Designing a minibinder for a mushroom inhibitor I9 domain

How can a small helical protein cover exposed hydrophobic side chains while also satisfying the acidic groups beside them? That is the problem posed by this site, made mostly of strands and loops, on an inhibitor I9 domain-containing protein from Agaricus bisporus.

Target sequence: MPRVIISFQTDITDDEMNKAINDIKANGGTIKDDYRPLMKAVAADIPESYTGRLTDDKLVKNIELDSVVTTQAM

Starting binder: MSKEVRKALKEIRKKADAFLGIKLSIFKKNPTKEKADDLLKIADEFLSNAKYYYEKKTGNSKALTKEVIEYRREFKAELQAALN

Structure prediction before any mutation:
Amino acid sequence: MPRVIISFQTDITDDEMNKAINDIKANGGTIKDDYRPLMKAVAADIPESYTGRLTDDKLVKNIELDSVVTTQAM
Amino acid sequence: MSKEVRKALKEIRKKADAFLGIKLSIFKKNPTKEKADDLLKIADEFLSNAKYYYEKKTGNSKALTKEVIEYRREFKAELQAALN
């Protein structure tokens, strides 16, 4: 399960961010760290199938995956 | 130095290692000067926010300033080493 940093738009509210975090958990993700108030970002382990939904979320500014070859694998 | 300040310094270091360390790991796989410059800007934002927050929480600017300056130097050195 890939580890990522999910960065949110700077104007996201805490309530909106809490909702996004809860949605990540509901879809099989685990929050590893919450960087508030230092950054509006979290570290999470998320299913690869869910990362596409996050990139489509307008409140998500950026997702950085450990880019071991697409893979996984390698 | 108070226990609160020592806790704040440990928290800053722990969170910076986690947040910036993941970004550094990704950067090291394909390092470029442009990416290094971008990461240093991100590190500056993180460290500035950390200094501001913990100064207000602890009332101690001197120790916090020293810690964030030291961390930035270490992080920049990691970026430069990966480019060589």

The structures and changes in binding described here are all computed predictions, not measurements. Residues belong to the binder unless marked as the target's. Each variant is made from the best design so far and compared with it, and edits carry forward only where stated.

1. What comes of changing isoleucine 22 to valine and alanine 50 to serine? The pair is predicted to weaken binding. Ile22 in helix 1 rests against target Ile5, and Ala50 in helix 2 against target Leu38. Trimming one and making the other polar may erode hydrophobic contact, but the variant cannot be placed reliably on the target.

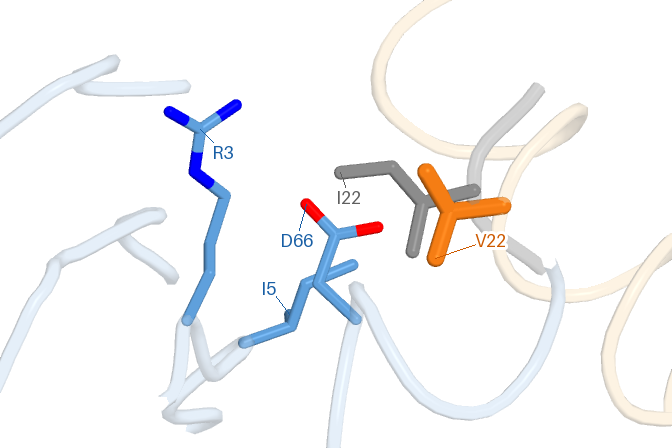
Isoleucine 22 to valine, with the old side chain gray, the new one orange, and target Arg3, Ile5 and Asp66 blue. The close-ups each come from a single predicted structure, whose polar contacts are dashed; a bond that most other predictions lack is treated as absent in the text.

2. What about phenylalanine 19 to arginine, glutamate 45 to aspartate and phenylalanine 46 to leucine? These edits are predicted to weaken binding. All three original residues touch target Met39, with Phe19 also meeting target Tyr35 and Phe46 target Leu38. The new contacts are uncertain, though burying arginine's charge here would probably be costly.

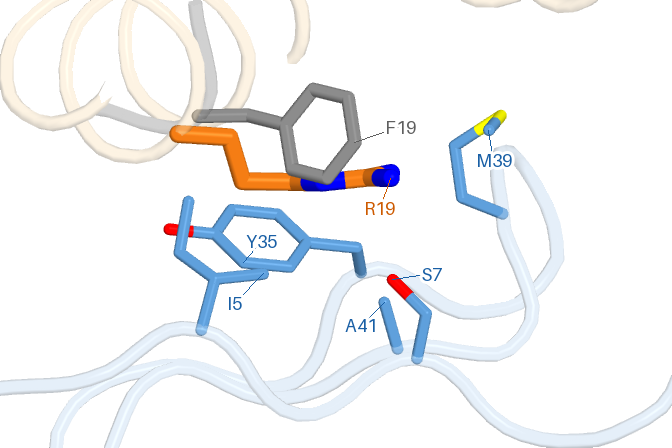
Phenylalanine 19 to arginine, laid onto the earlier pose near target Ile5, Tyr35 and Met39.

3. How do phenylalanine 19 to valine, lysine 23 to tyrosine and tyrosine 53 to tryptophan fare? They are predicted to weaken binding. No dependable pose emerges, but tyrosine cannot reproduce Lys23's salt bridge with target Glu64. Valine offers less surface than Phe19, and tryptophan may fit poorly where Tyr53 meets target Pro37 and Leu38.

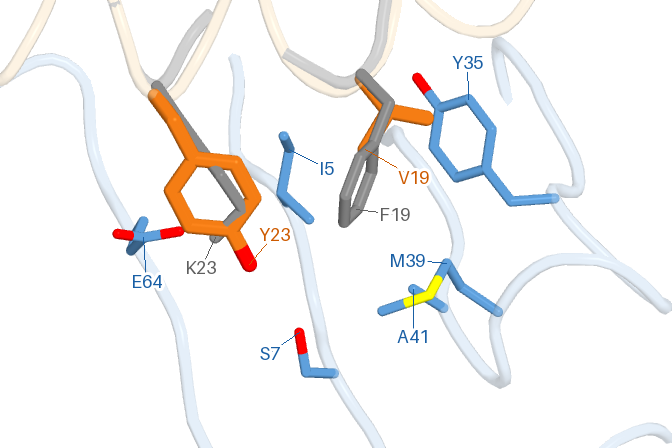
Phenylalanine 19 to valine and lysine 23 to tyrosine, laid onto the earlier pose near target Tyr35, Met39 and Glu64.

4. What follows from isoleucine 26 to leucine and phenylalanine 46 to tyrosine? Binding is predicted to weaken. Ile26 lies against target Glu64, and Phe46 against target Leu38 and Met39. Altered branching or an added hydroxyl could disturb those fits, although the variant's position is unresolved.

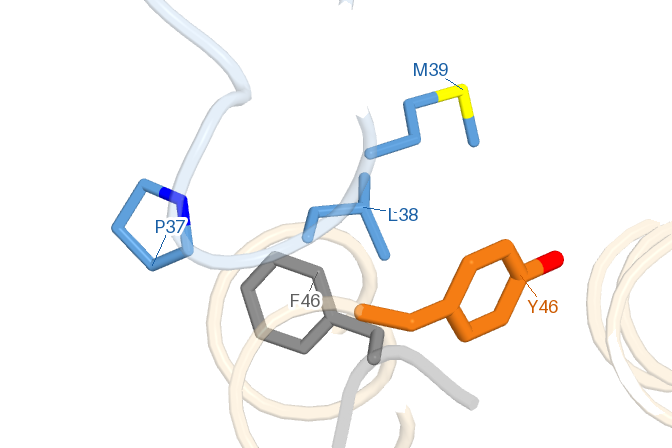
Phenylalanine 46 to tyrosine, beside target Pro37, Leu38 and Met39.

5. And phenylalanine 19 to leucine with tyrosine 53 to histidine? This combination is predicted to weaken binding. The original rings cover the target loop, Phe19 at its Tyr35 and Met39, Tyr53 at its Pro37 and Leu38. Smaller replacements may cover less, but there is no trustworthy pose to check.

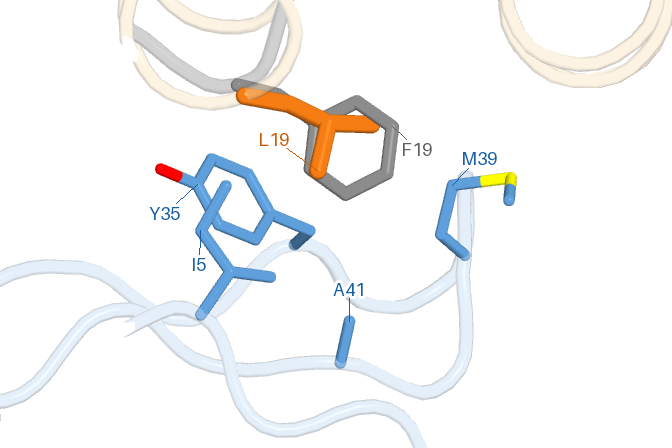
Phenylalanine 19 to leucine, overlaid on the earlier pose with target Ile5, Tyr35 and Met39.

6. What happens with glutamate 45 to aspartate, phenylalanine 46 to tyrosine and tyrosine 54 to tryptophan? The set is predicted to weaken binding. These helix 2 positions face target Leu38 or Met39, with Tyr54 only grazing the leucine. The variant has no clear placement, leaving the cause open.

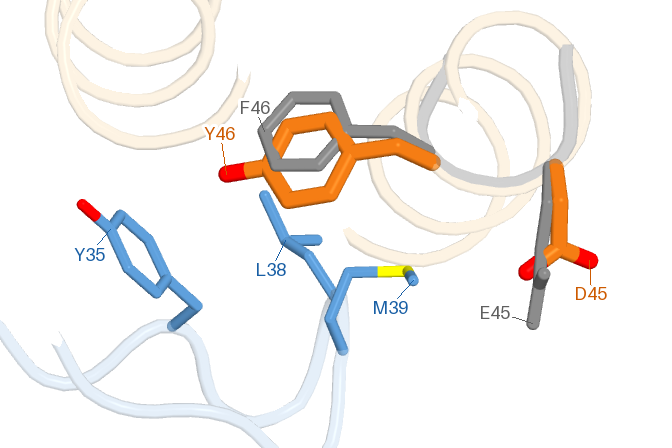
Phenylalanine 46 to tyrosine and glutamate 45 to aspartate, overlaid on the earlier pose with target Leu38 and Met39.

7. How does the binder take phenylalanine 19 to methionine, isoleucine 22 to threonine and glutamate 45 to aspartate? Binding is predicted to weaken. The edits remove a ring and shorten a side chain beside target Met39, and add polarity beside target Ile5. Poorer hydrophobic packing is plausible, though the new arrangement is unclear.

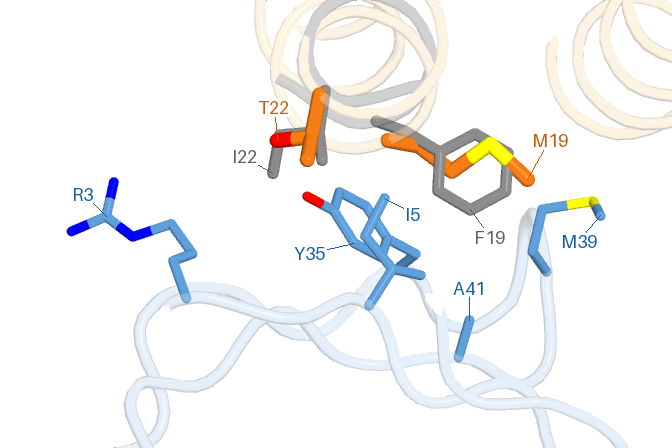
Phenylalanine 19 to methionine and isoleucine 22 to threonine, on the earlier pose with target Ile5, Tyr35 and Met39.

8. What of lysine 23 to asparagine, phenylalanine 46 to tyrosine and alanine 50 to phenylalanine? Together they are predicted to weaken binding. Asparagine lacks the charge that pairs with target Glu64, and phenylalanine may crowd target Leu38 where alanine fits. Without a reliable pose, both remain inferences.

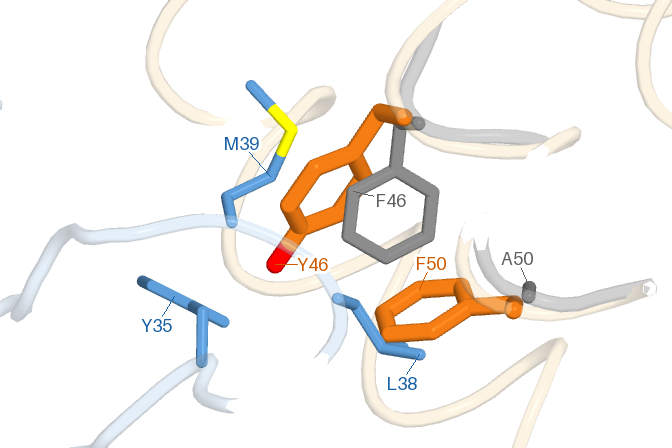
Phenylalanine 46 to tyrosine and alanine 50 to phenylalanine, on the earlier pose with target Leu38 and Met39.

9. What comes of lysine 14 to arginine, alanine 18 to threonine and isoleucine 22 to valine? They are predicted to strengthen binding greatly, and all carry forward. Arg14 forms a salt bridge with target Asp33, where Lys14 had no steady partner. Thr18 hydrogen-bonds to target Tyr35, which alanine only brushed, and Val22 keeps target Ile5 while adding target Asp66.

Elsewhere, target Tyr35 gains packing from Lys15 and a hydrogen bond from Phe19's backbone, while Ser25 bonds to target Asp66. Satisfying the site's polar rim probably helps, but no single edit can take the credit.

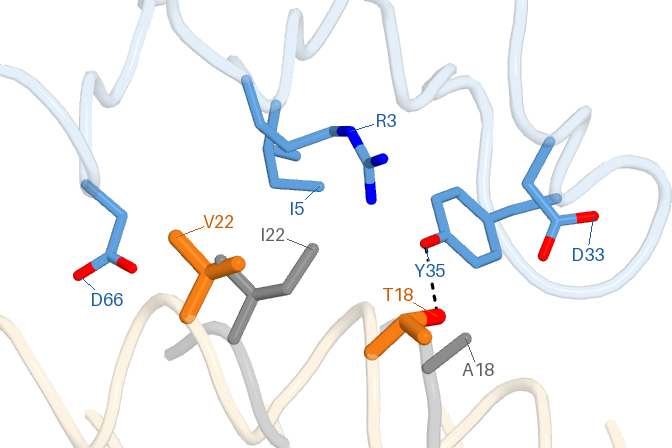
Isoleucine 22 to valine and alanine 18 to threonine, with target Ile5, Asp33, Tyr35 and Asp66.

10. How do lysine 33 to arginine, lysine 51 to isoleucine and lysine 56 to serine fare? They are predicted to weaken binding sharply. None of these helix 2 lysines steadily touches the target, and the variant cannot be placed with confidence, so contacts do not explain the loss.

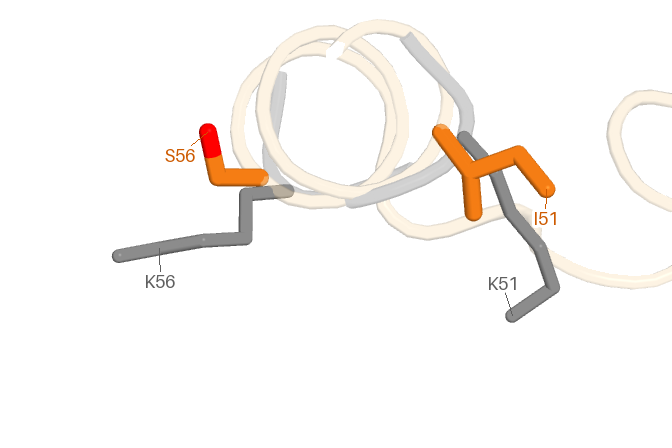
Lysine 51 to isoleucine and lysine 56 to serine, on the earlier pose with no target residue close enough to draw.

11. What about lysine 15 to serine and threonine 18 to methionine? The pair is predicted to weaken binding. Ser15 still touches target Tyr35 but lacks lysine's salt bridge to target Asp33 and hydrogen bond to the backbone of target Asp34. Met18 trades the hydrogen bond to target Tyr35 for packing against target Asp33 and Ala43, apparently too little to replace those polar links.

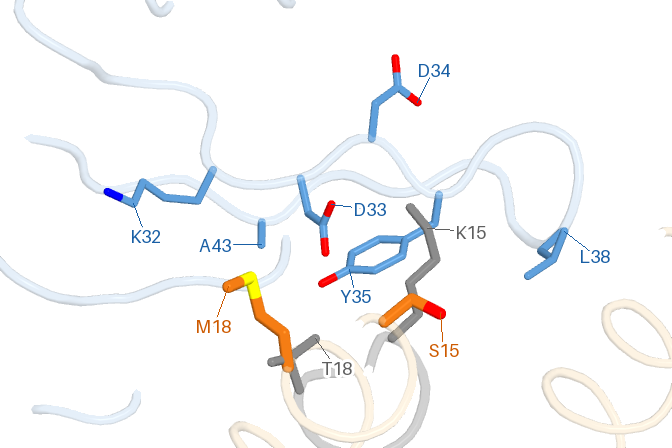
Threonine 18 to methionine and lysine 15 to serine, with target Asp33, Asp34, Tyr35 and Ala43.

12. What follows from glutamate 45 to proline and phenylalanine 46 to tryptophan? Binding is predicted to weaken greatly. Both original residues lean on target Met39, and their replacements have no dependable placement. Proline may distort helix 2, while tryptophan may be too bulky.

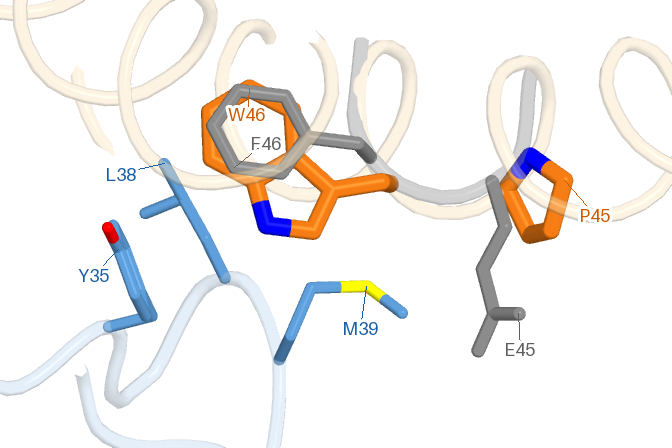
Phenylalanine 46 to tryptophan and glutamate 45 to proline, on the earlier pose with target Leu38 and Met39.

13. And phenylalanine 19 to methionine with phenylalanine 46 to tryptophan? These edits are predicted to weaken binding severely. In the best design so far, Phe19 nestles among target Ile5, Tyr35, Met39 and Ala41, and Phe46 shares that methionine. Replacing both rings probably spoils a close fit, though no convincing complex emerges.

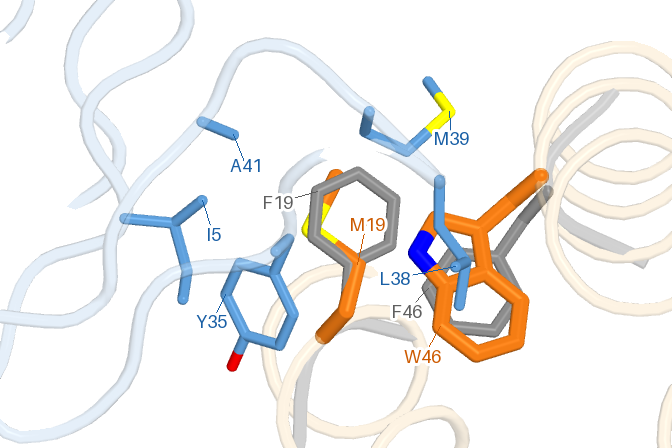
Phenylalanine 19 to methionine and phenylalanine 46 to tryptophan, on the earlier pose with target Tyr35, Leu38 and Met39.

14. What happens with asparagine 49 to tyrosine and alanine 50 to tyrosine? Binding is predicted to weaken greatly. Tyr49 touches target Leu38 but loses asparagine's hydrogen bond to its backbone, and Tyr50 loses steady contact altogether. The binder shifts, perhaps to accommodate the rings. Ile42 reaches target Met39, but Lys15's salt bridge and the hydrogen bonds from Phe19 and Ser25 disappear.

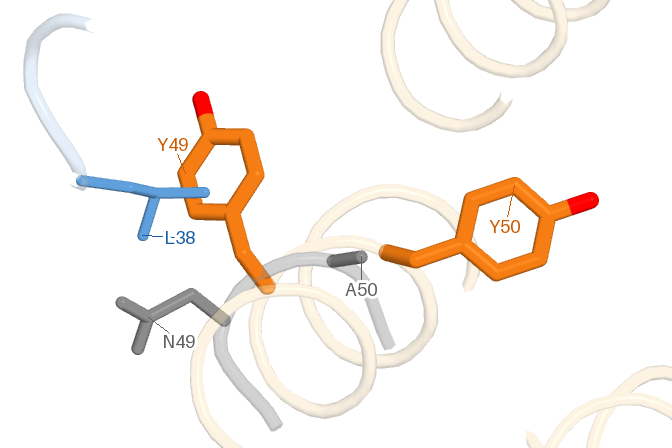
Asparagine 49 to tyrosine and alanine 50 to tyrosine beside target Leu38, with the old binder laid onto the new pose.

15. What of serine 25 to glutamine, lysine 29 to glutamine and glutamate 34 to tyrosine? The set is predicted to strengthen binding and is kept. None of the new residues holds a steady target contact, and the hydrogen bonds from Ser25 to target Asp66 and from Phe19's backbone to target Tyr35 are lost. The contacts leave this gain unexplained.

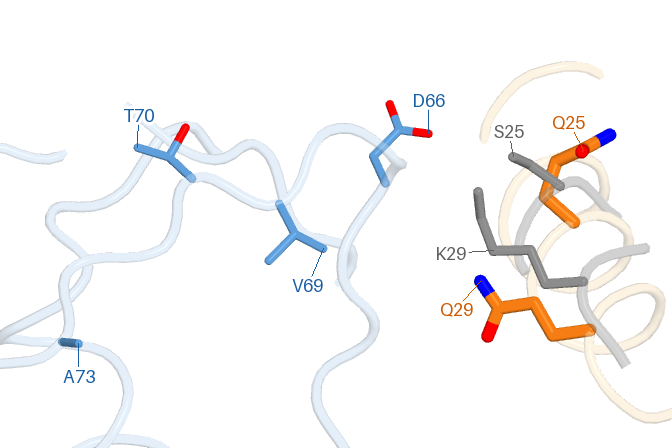
Serine 25 to glutamine and lysine 29 to glutamine, with target Asp66, Val69, Thr70 and Ala73.

16. How does the binder take aspartate 17 to asparagine and lysine 76 to leucine? The pair is predicted to strengthen binding, and both carry forward. Neither position, in helices 1 and 3 respectively, steadily touches the target before or after, so the effect may be indirect.

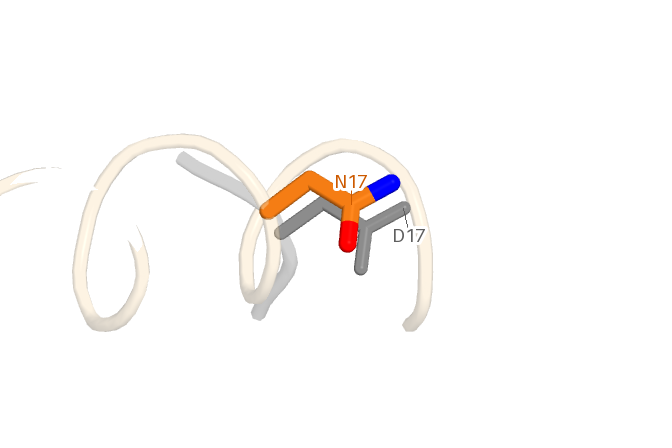
Aspartate 17 to asparagine, with no target residue close enough to draw.

17. What comes of valine 22 to tryptophan, isoleucine 26 to phenylalanine and phenylalanine 46 to threonine? They are predicted to weaken binding sharply. All three positions keep their partners, with Trp22 adding target Arg3 and Phe26 adding target Ile5, Leu65 and Asp66. Ile12 and Lys15 also gain loop contacts. However, Lys15's salt bridge, Thr18's hydrogen bond and Phe19's contact with target Ile5 vanish, suggesting that the new packing displaces more valuable interactions.

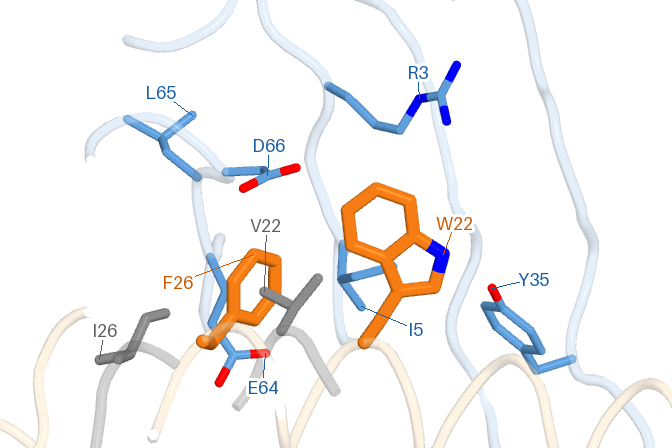
Valine 22 to tryptophan and isoleucine 26 to phenylalanine, with target Arg3, Ile5, Glu64, Leu65 and Asp66.

18. What about asparagine 17 to aspartate, threonine 18 to serine and valine 22 to isoleucine? Binding is predicted to weaken greatly. Position 17 still has no steady partner. Ser18 hydrogen-bonds to target Asp33 as well as target Tyr35, and Ile22 exchanges target Asp66 for target Arg3. Meanwhile Lys15 loses its salt bridge and its packing against target Tyr35, and Phe19 leaves target Ala41, losses that may outweigh the gains.

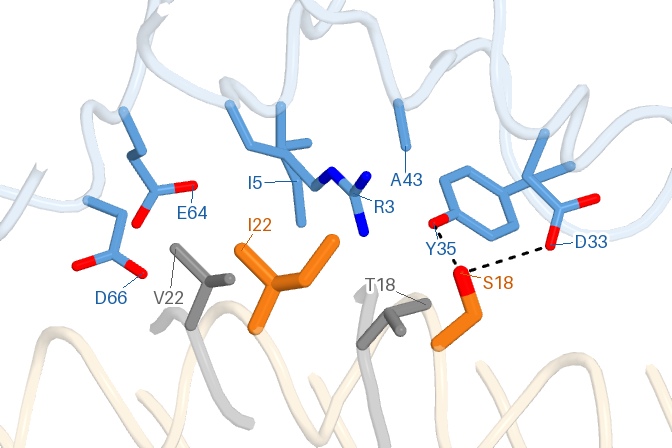
Valine 22 to isoleucine and threonine 18 to serine, with target Arg3, Ile5, Asp33, Tyr35 and Asp66.

The best design overall is variant 16, which also carries the edits of variants 9 and 15 and is predicted to bind far more strongly than the start.

Final binder: MSKEVRKALKEIRRKANTFLGVKLQIFKQNPTKYKADDLLKIADEFLSNAKYYYEKKTGNSKALTKEVIEYRREFLAELQAALN

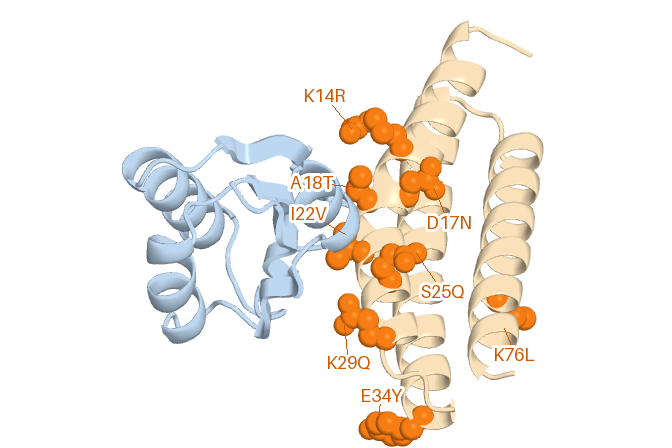
The final complex, with the target pale blue, the binder pale orange and side chains that differ from the start as orange spheres.

What does this target want from a binder? The predictions favor a hydrophobic center, with Phe19 among target Ile5, Tyr35, Met39 and Ala41, and Phe46 against target Leu38 and Met39. Glu45, small Ala50 and aromatic Tyr53 and Tyr54 line the same target loop, while Asn49 hydrogen-bonds to its backbone. Modest aliphatic side chains, Val22 and Ile26, cover target Ile5 and Glu64 respectively.

Around the rim, the predictions favor positive charges and a hydroxyl: Arg14 and Lys15 for target Asp33, Lys23 for target Glu64, and Thr18 for target Tyr35. They disfavor replacing either central phenylalanine, putting large rings at positions 22, 26, 49 or 50, and gaining packing at the expense of Lys15's salt bridge. Because the edits come in groups, each preference is an inference from combinations.